# Designing a minibinder against a Brevundimonas regulator

The target is a helix-turn-helix transcriptional regulator from Brevundimonas, or possibly one domain of it. Its site spans two helical stretches and the loop between them, where hydrophobic side chains lie among charged ones.

Target sequence: MRSDAALFDERMAHLKAGRDVVLPVEVSRLVLNGATLPRALRKWRGLTQVQLAEMTGLAQSYLSELEAQEGKKGTAEAWTKIAQALDVPADWLARDDA

The starting binder, 70 residues in three helices: SPRARALRIFELAARQGRDPGEPAAALFHLVRRFGRRVREGTEDPEEFADSLDRIARERFPEVDWDAPLD

Modelled complex:
Amino acid sequence: MRSDAALFDERMAHLKAGRDVVLPVEVSRLVLNGATLPRALRKWRGLTQVQLAEMTGLAQSYLSELEAQEGKKGTAEAWTKIAQALDVPADWLARDDA
Amino acid sequence: SPRARALRIFELAARQGRDPGEPAAALFHLVRRFGRRVREGTEDPEEFADSLDRIARERFPEVDWDAPLD
């Protein structure tokens, strides 16, 4: 399990090497104000759940459960489809990003 | 509240610059992990705010983390 400090140092190195994506501050604001990360990213991209469902091929009800606090865990395949549709790295939505 | 404390730290970090390696870009990943853990029901917001504050002050001591946002 990586500590917060270890995660920070790893990502700092990735940013300096040009291997990480810079996002608008708005996503952090949404998360810190209570949105789950996938919901914050979807809203930041300006997409409805219906639009994202169409782009991913996933059912809208399933997306709603994936976006909810303490919602469904989801499969790696589902999160990869969501990340691709939102144009963000898949590891941002990966369950194991400790 | 702990979320308000974390938001304040992040807003001050965002004020510092625009390049890769800037405090906001690096601290975003702690916010990202927090958001995932809250969704999973496994995060303590007070502990997160304390961690964010500690890391920000330790890694960016040149920043005035007590400055007003206004």

All structures and outcomes here are computed predictions, with no binding measurements behind them. Each round alters the working design, the best so far, and is judged against it. Target residues are always identified as such; all others belong to the binder.

## Round 1: A25G+R32W+S51D

On helix 2, A25 touches target L15, while R32 lies against target L37 and W92 and pairs with target D97. On helix 3, S51 hydrogen-bonds to target D4. What happens with glycine, tryptophan and aspartate in their places?

Predicted binding is weaker, and no reliable pose emerges. Losing a salt bridge and putting an acid beside target D4 could both contribute.

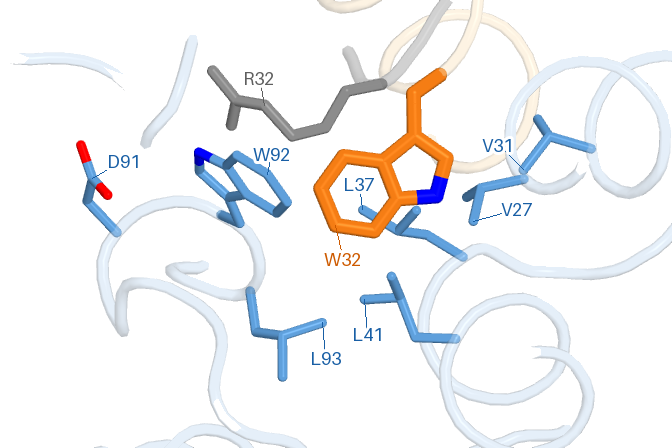
R32W laid onto the earlier pose near target L37, D91 and W92, with the old side chain gray, the new one orange and target residues blue. Throughout, dashed lines are the polar contacts of just the one model drawn; the text follows the consensus of the predictions, so the two can differ.

## Round 2: H29S

H29, on helix 2, rests against target R11 and W92 and hydrogen-bonds to target D20. How does a small serine compare?

The change is predicted to be harmful. The new pose is uncertain, but serine is probably too short to reach the ring's partners.

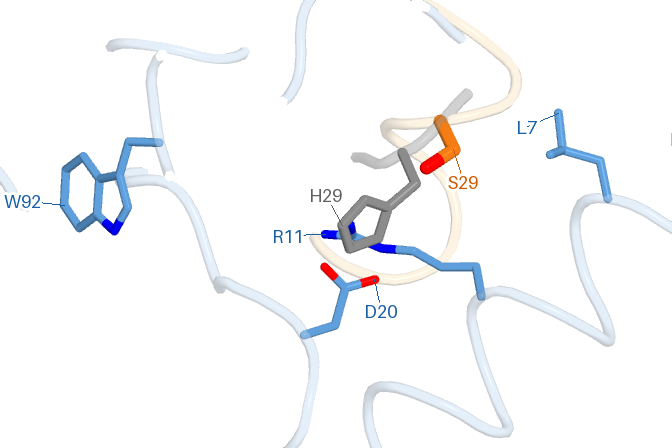
H29S with target L7, R11, D20 and W92.

## Round 3: R59K

R59, on helix 3, leans on target F8 and forms a salt bridge with target D9. Does it matter if lysine supplies the charge?

The variant is predicted to bind worse and cannot be placed reliably. Arginine's reach and flat, branched tip may matter as well as its charge.

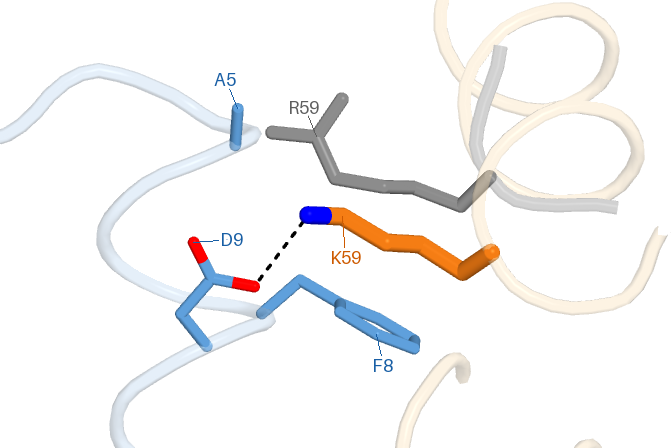
R59K with target A5, F8 and D9.

## Round 4: E11W+L30K+R32W

E11, on helix 1, pairs with target R29. On helix 2, L30 touches target D4 and L7, and R32 pairs with target D97. What do two tryptophans and a lysine do here?

Predicted binding is much weaker, with no dependable pose. Plausible causes include removing salt bridges and bringing a charge against hydrophobic surface.

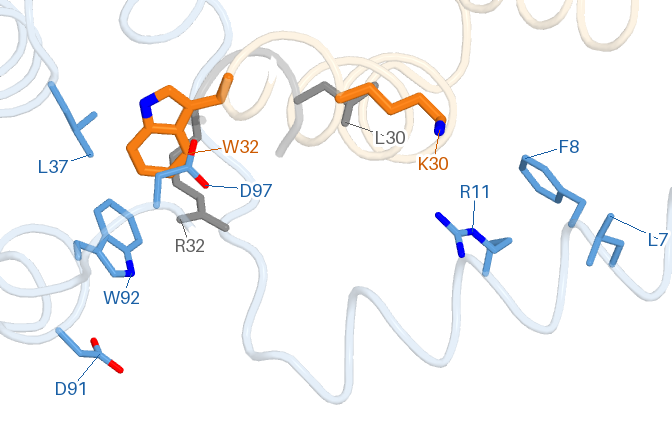
R32W and L30K with target L7, F8, W92 and D97.

## Round 5: E43R

E43 sits in the loop after helix 2 and makes no lasting target contact. What follows from reversing its charge?

The design is predicted to bind far better, and E43R enters the working design. R43 forms a salt bridge with target D4, likely replacing repulsion with attraction. The pose also shifts, taking F28 from target V27 and W92 onto target S28, V31 and L32, so the benefit may extend beyond the charge pair.

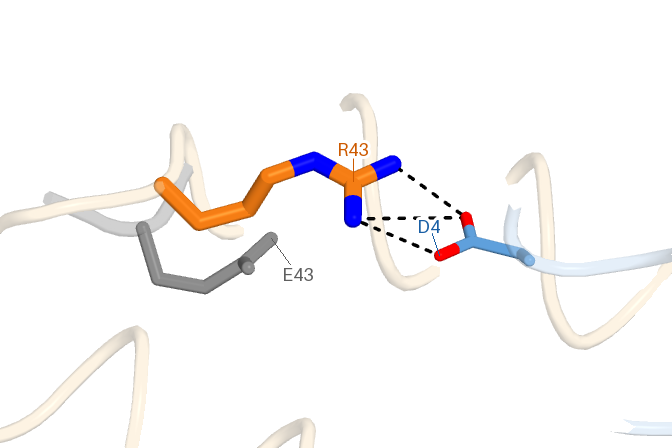
E43R beside target D4, with the old binder laid onto the variant's pose.

## Round 6: V31L

The binder's V31, on helix 2, touches target L32. How does the slightly larger leucine fare?

It is computed to be unfavorable. L31 still meets target L32, while L30 trades target D4 for target F8. The extra bulk may disturb the fit, though the contacts give no clear explanation.

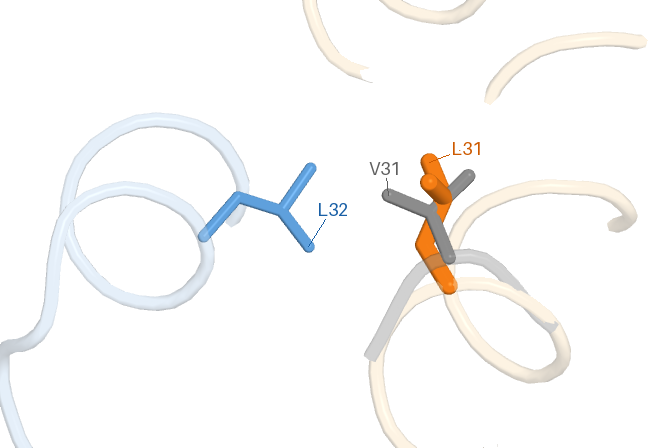
V31L with target L32.

## Round 7: F28Y

F28, on helix 2, nestles among target L23, S28, V31 and L32. What does adding a hydroxyl do?

The change is predicted to be harmless but brings no clear gain, so it is not kept. Tyrosine touches the same residues, suggesting that the ring does the work.

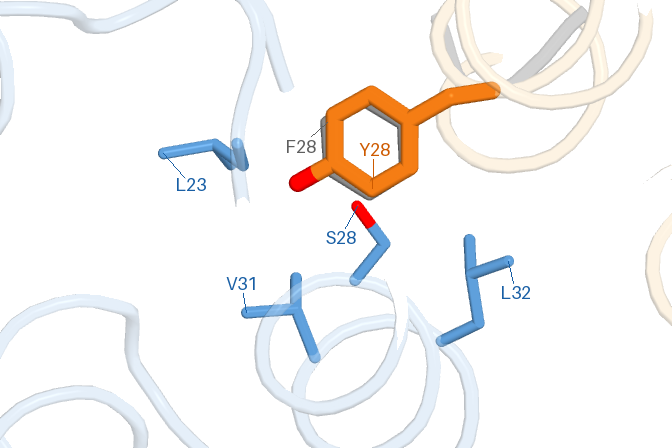
F28Y with target L23, S28, V31 and L32.

## Round 8: A25W+R32Y+R37M

Along helix 2, A25 touches target L15, R32 meets target V31 and pairs with target D97, and R37 has no regular partner. What comes of tryptophan, tyrosine and methionine here?

Predicted binding is much weaker. W25 spreads over target L15 and D20 through L23, but F28 loses target L23. Y32 lacks the salt bridge, and M37 stays unengaged. Tryptophan may crowd its neighbor, and losing positive charge may also cost something.

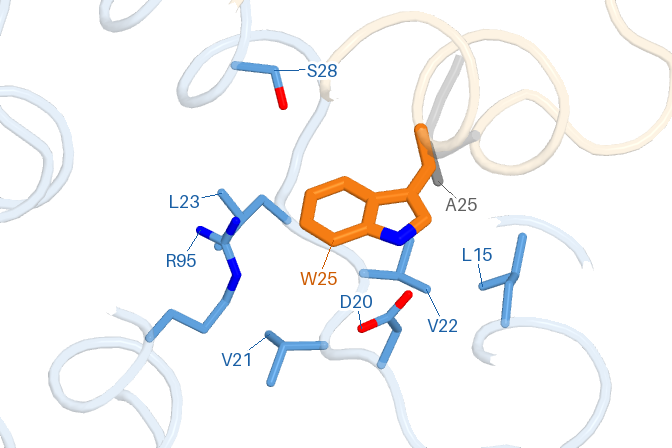
A25W with target L15, D20, V21, V22 and L23.

## Round 9: R32K+R37I+R43Y

R32 pairs with target D97 and R43 with target D4, while R37 remains free. What if these arginines become lysine, tyrosine and isoleucine, respectively?

The set is computed to be strongly unfavorable, leaving no trustworthy pose. Given round 5, losing R43 is a reasonable suspect, though it is not tested alone here.

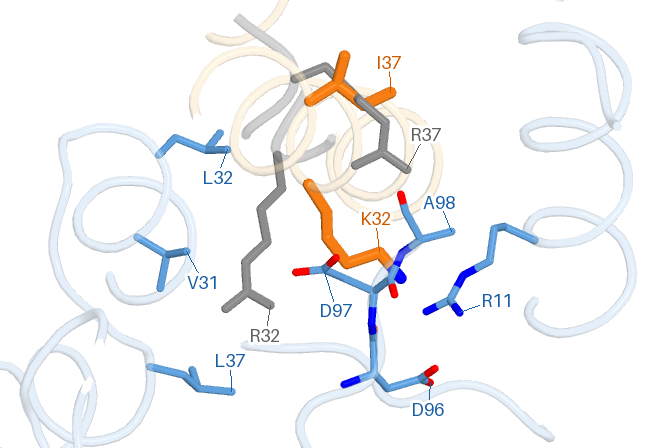
R32K and R37I laid onto the earlier pose near target V31, L32, D96 and D97.

## Round 10: E22L+F28Y+L30M

On helix 2, E22 touches target M12, F28 occupies the patch around target L23 and L32, and L30 meets target D4. How do leucine, tyrosine and methionine compare?

Predicted binding is stronger, and all three join the working design. L22 rests on target L15, Y28 keeps the ring's contacts, and M30 spans target D4, L7 and F8. Since F28Y alone is neutral, better hydrophobic coverage from L22, M30 or both is the likely reason.

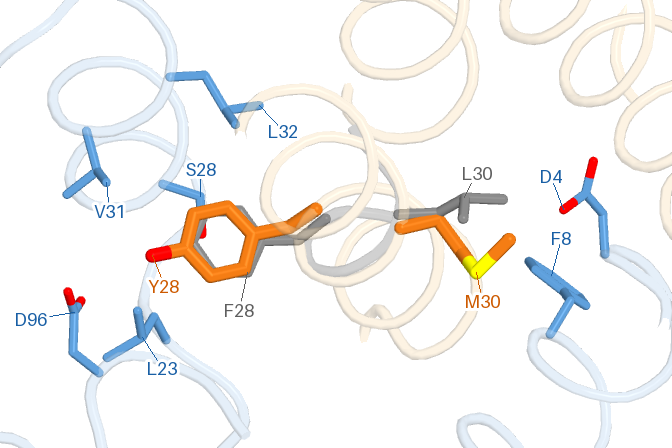
F28Y and L30M with target D4, F8, L23, S28, V31 and L32.

## Round 11: E11N+R32K+F34Y

E11 pairs with target R29. R32 touches target V31 and L32 and bridges to target D96 and D97, while F34, also on helix 2, grazes target D4 and L7. Where do asparagine, lysine and tyrosine leave the balance?

This variant is predicted to bind worse. N11 hydrogen-bonds to target R29 and Y34 to target D4, but K32 retains only target V31. The new hydrogen bonds apparently do not repay the lost salt bridges.

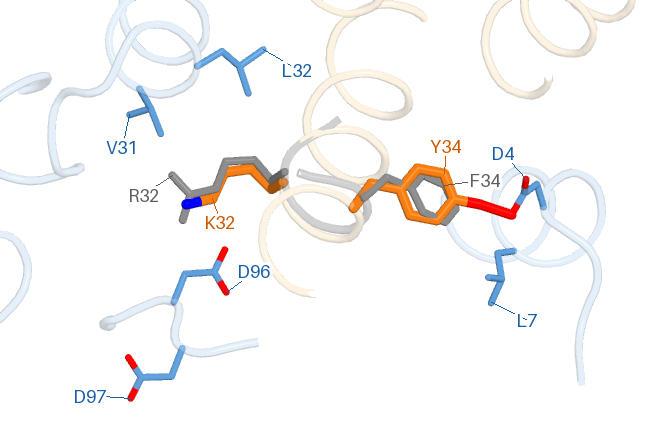
R32K and F34Y with target D4, V31, D96 and D97.

## Round 12: G21A

G21, in the loop before helix 2, has no persistent target contact. Does a methyl group make a difference?

Predicted binding is essentially unchanged, and glycine stays. A21 just brushes target V22, probably too lightly to matter.

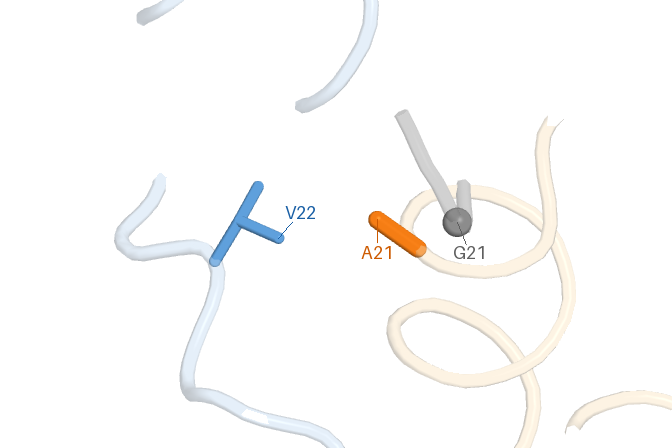
G21A with target V22.

## Round 13: F10Q+L27V+Y28R

F10, on helix 1, covers target S28, R29 and L32. On helix 2, L27 touches target F8, and Y28 meets target L23, S28, V31 and L32. What happens with glutamine, valine and arginine?

The combination is predicted to be very harmful, and its pose is unresolved. Replacing both rings with polar side chains probably strips the packing around target L32.

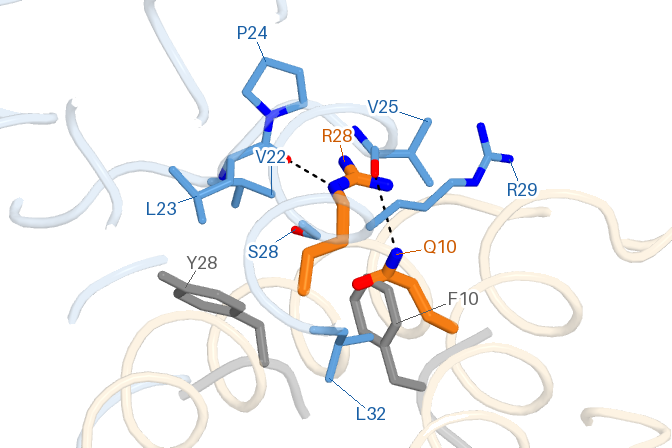
Y28R and F10Q with target L23, S28, R29 and L32.

## Round 14: F10L+Y28H+H29A

F10 and Y28 share target S28 and L32, and H29 lies against target R11. How does the site respond to leucine, histidine and alanine?

Predicted binding is far weaker. In a shifted pose, L10 only skims target S28 and L32. H28 hydrogen-bonds to target S28 and the backbone of target L23 but leaves target V31 and L32; A29 still touches target R11. Polar contacts seem a poor substitute for broad aromatic packing.

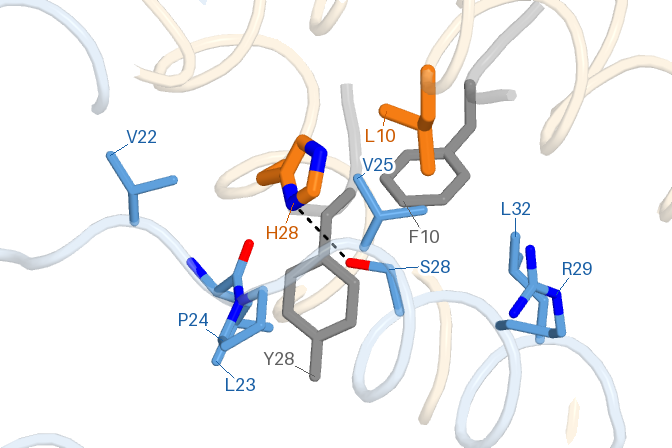
Y28H and F10L with target L23, V25, S28 and L32.

## Round 15: M30F

M30 lies across target D4, L7 and F8. What if a rigid ring replaces this flexible chain?

Predicted binding is about the same, so methionine remains. F30 touches the same residues, suggesting that this patch accepts either hydrophobic shape.

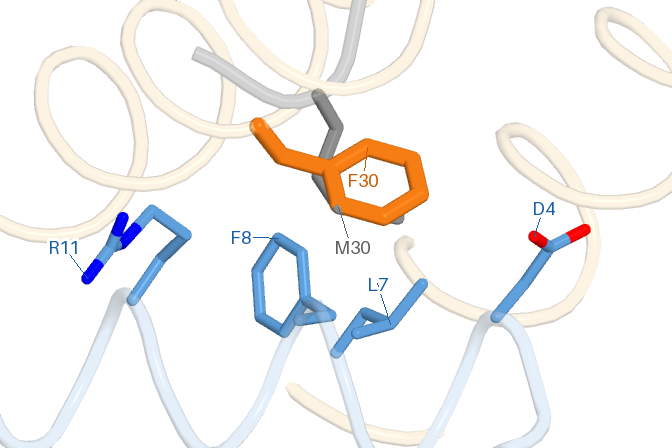
M30F with target D4, L7, F8 and R11.

## Round 16: E11H+V31S+R59H

E11 pairs with target R29, V31 touches target L32, and R59 engages target F8 and D9. What is the effect of two histidines and a serine?

Together they are computed to be highly unfavorable. H11 loses steady contact, S31 scarcely reaches target L32, and H59 keeps target F8 without the salt bridge. Lost charge pairing and thinner packing probably add up.

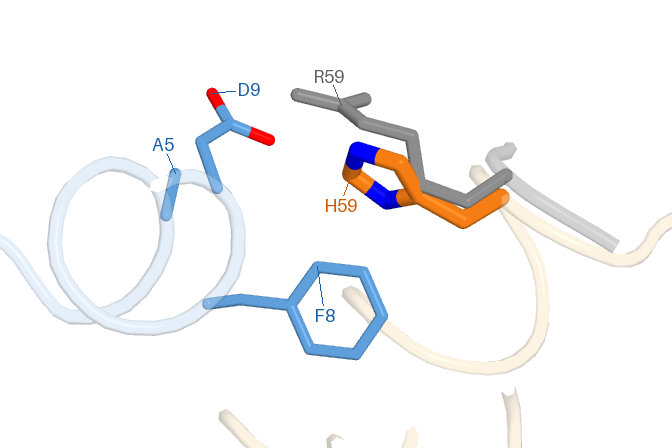
R59H with target A5, F8 and D9.

## Round 17: H29Y

H29 rests against target R11. How does the longer tyrosine do in its place?

The change is predicted to be helpful and becomes part of the working design. Y29 keeps target R11 and hydrogen-bonds to the backbone of target V21. Its length likely lets it reach the target's loop without giving up packing, which serine in round 2 could hardly do.

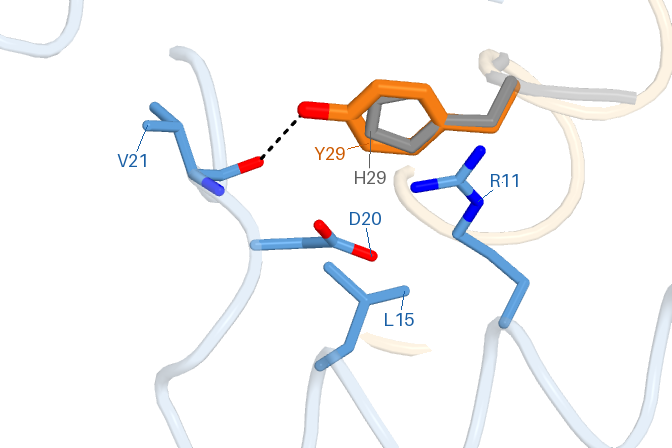
H29Y with target R11, L15, D20 and V21.

## Round 18: G35E

G35, on helix 2, has no stable partner on the target. What does a glutamate bring?

The design is predicted to bind much worse. E35 finds no steady partner either, yet contacts rearrange elsewhere: on helix 1, R3, F10 and A14 lose target L32, S28 and V25, respectively. Added bulk or repulsion from nearby target D96 might be responsible, but no direct contact explains the result.

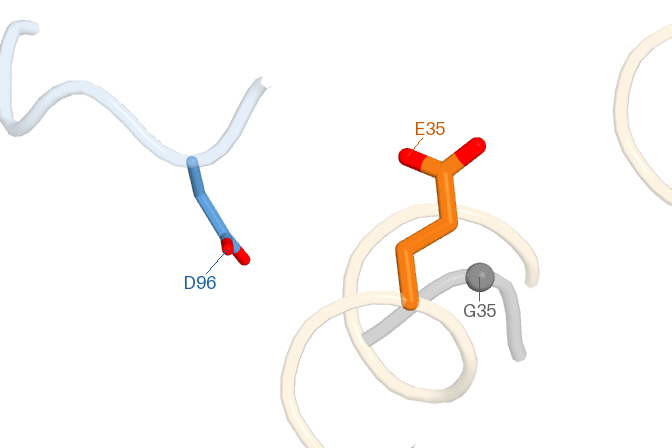
G35E near target D96, with the old binder laid onto the variant's pose.

## Round 19: P23L+Y29T+M30F

P23, early in helix 2, makes no consistent contact. Y29 engages target R11 and V21, and M30 covers target D4, L7 and F8. What results from leucine, threonine and phenylalanine?

Predicted binding is much weaker, and the changes are dropped. The binder's L23 stays unengaged, T29 keeps target R11 but lacks the backbone hydrogen bond, and F30 misses target L7. Because M30F alone is neutral in round 15, suspicion falls on losing the tyrosine, the proline or both.

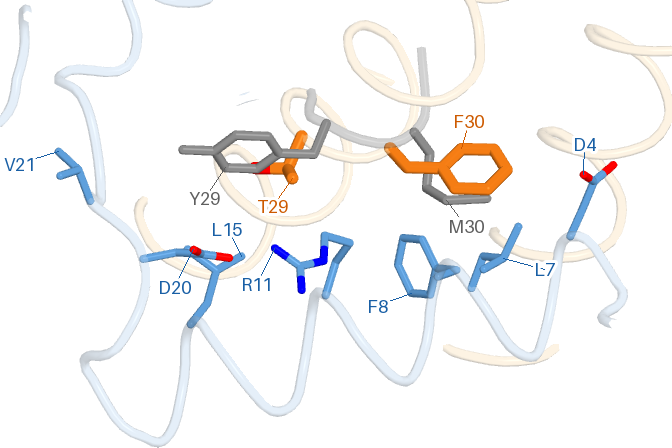
Y29T and M30F with target D4, L7, F8, R11 and V21.

## The resulting design

The best design carries E22L+F28Y+H29Y+L30M+E43R and is predicted to bind far better than the start, with a confidently modelled interface.

Its sequence: SPRARALRIFELAARQGRDPGLPAAALYYMVRRFGRRVREGTRDPEEFADSLDRIARERFPEVDWDAPLD

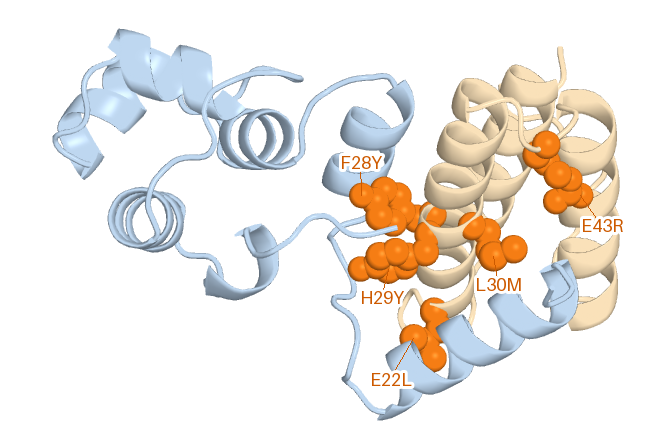
The whole final complex, with the target pale blue, the binder pale orange and side chains that differ from the start as orange spheres.

## What does this target want from a binder?

The predictions favor a hydrophobic center built mainly on helix 2. Around target L32, they favor large aromatic rings, F10 and either phenylalanine or tyrosine at 28, with a compact valine at 31. Methionine or phenylalanine at 30 covers target L7 and F8, and leucine at 22 meets target L15, although the gain from these positions is seen only in combination. At 29 they favor tyrosine, which lies on target R11 while reaching the backbone of target V21.

Around that center, they favor complementary charges: R43 for target D4, arginine over lysine at 59 for target D9, and E11 for target R29. The case for E11, and for keeping R32, rests on combined changes, and in the final model R32 touches target V31 and L32 without a salt bridge.

The predictions argue against short side chains at 29, acids at 35 or 43, and combinations that remove the large rings at 10 and 28 or trade salt bridges for neutral contacts. Extra contacts, such as those of tryptophan at 25, do not by themselves mean stronger predicted binding.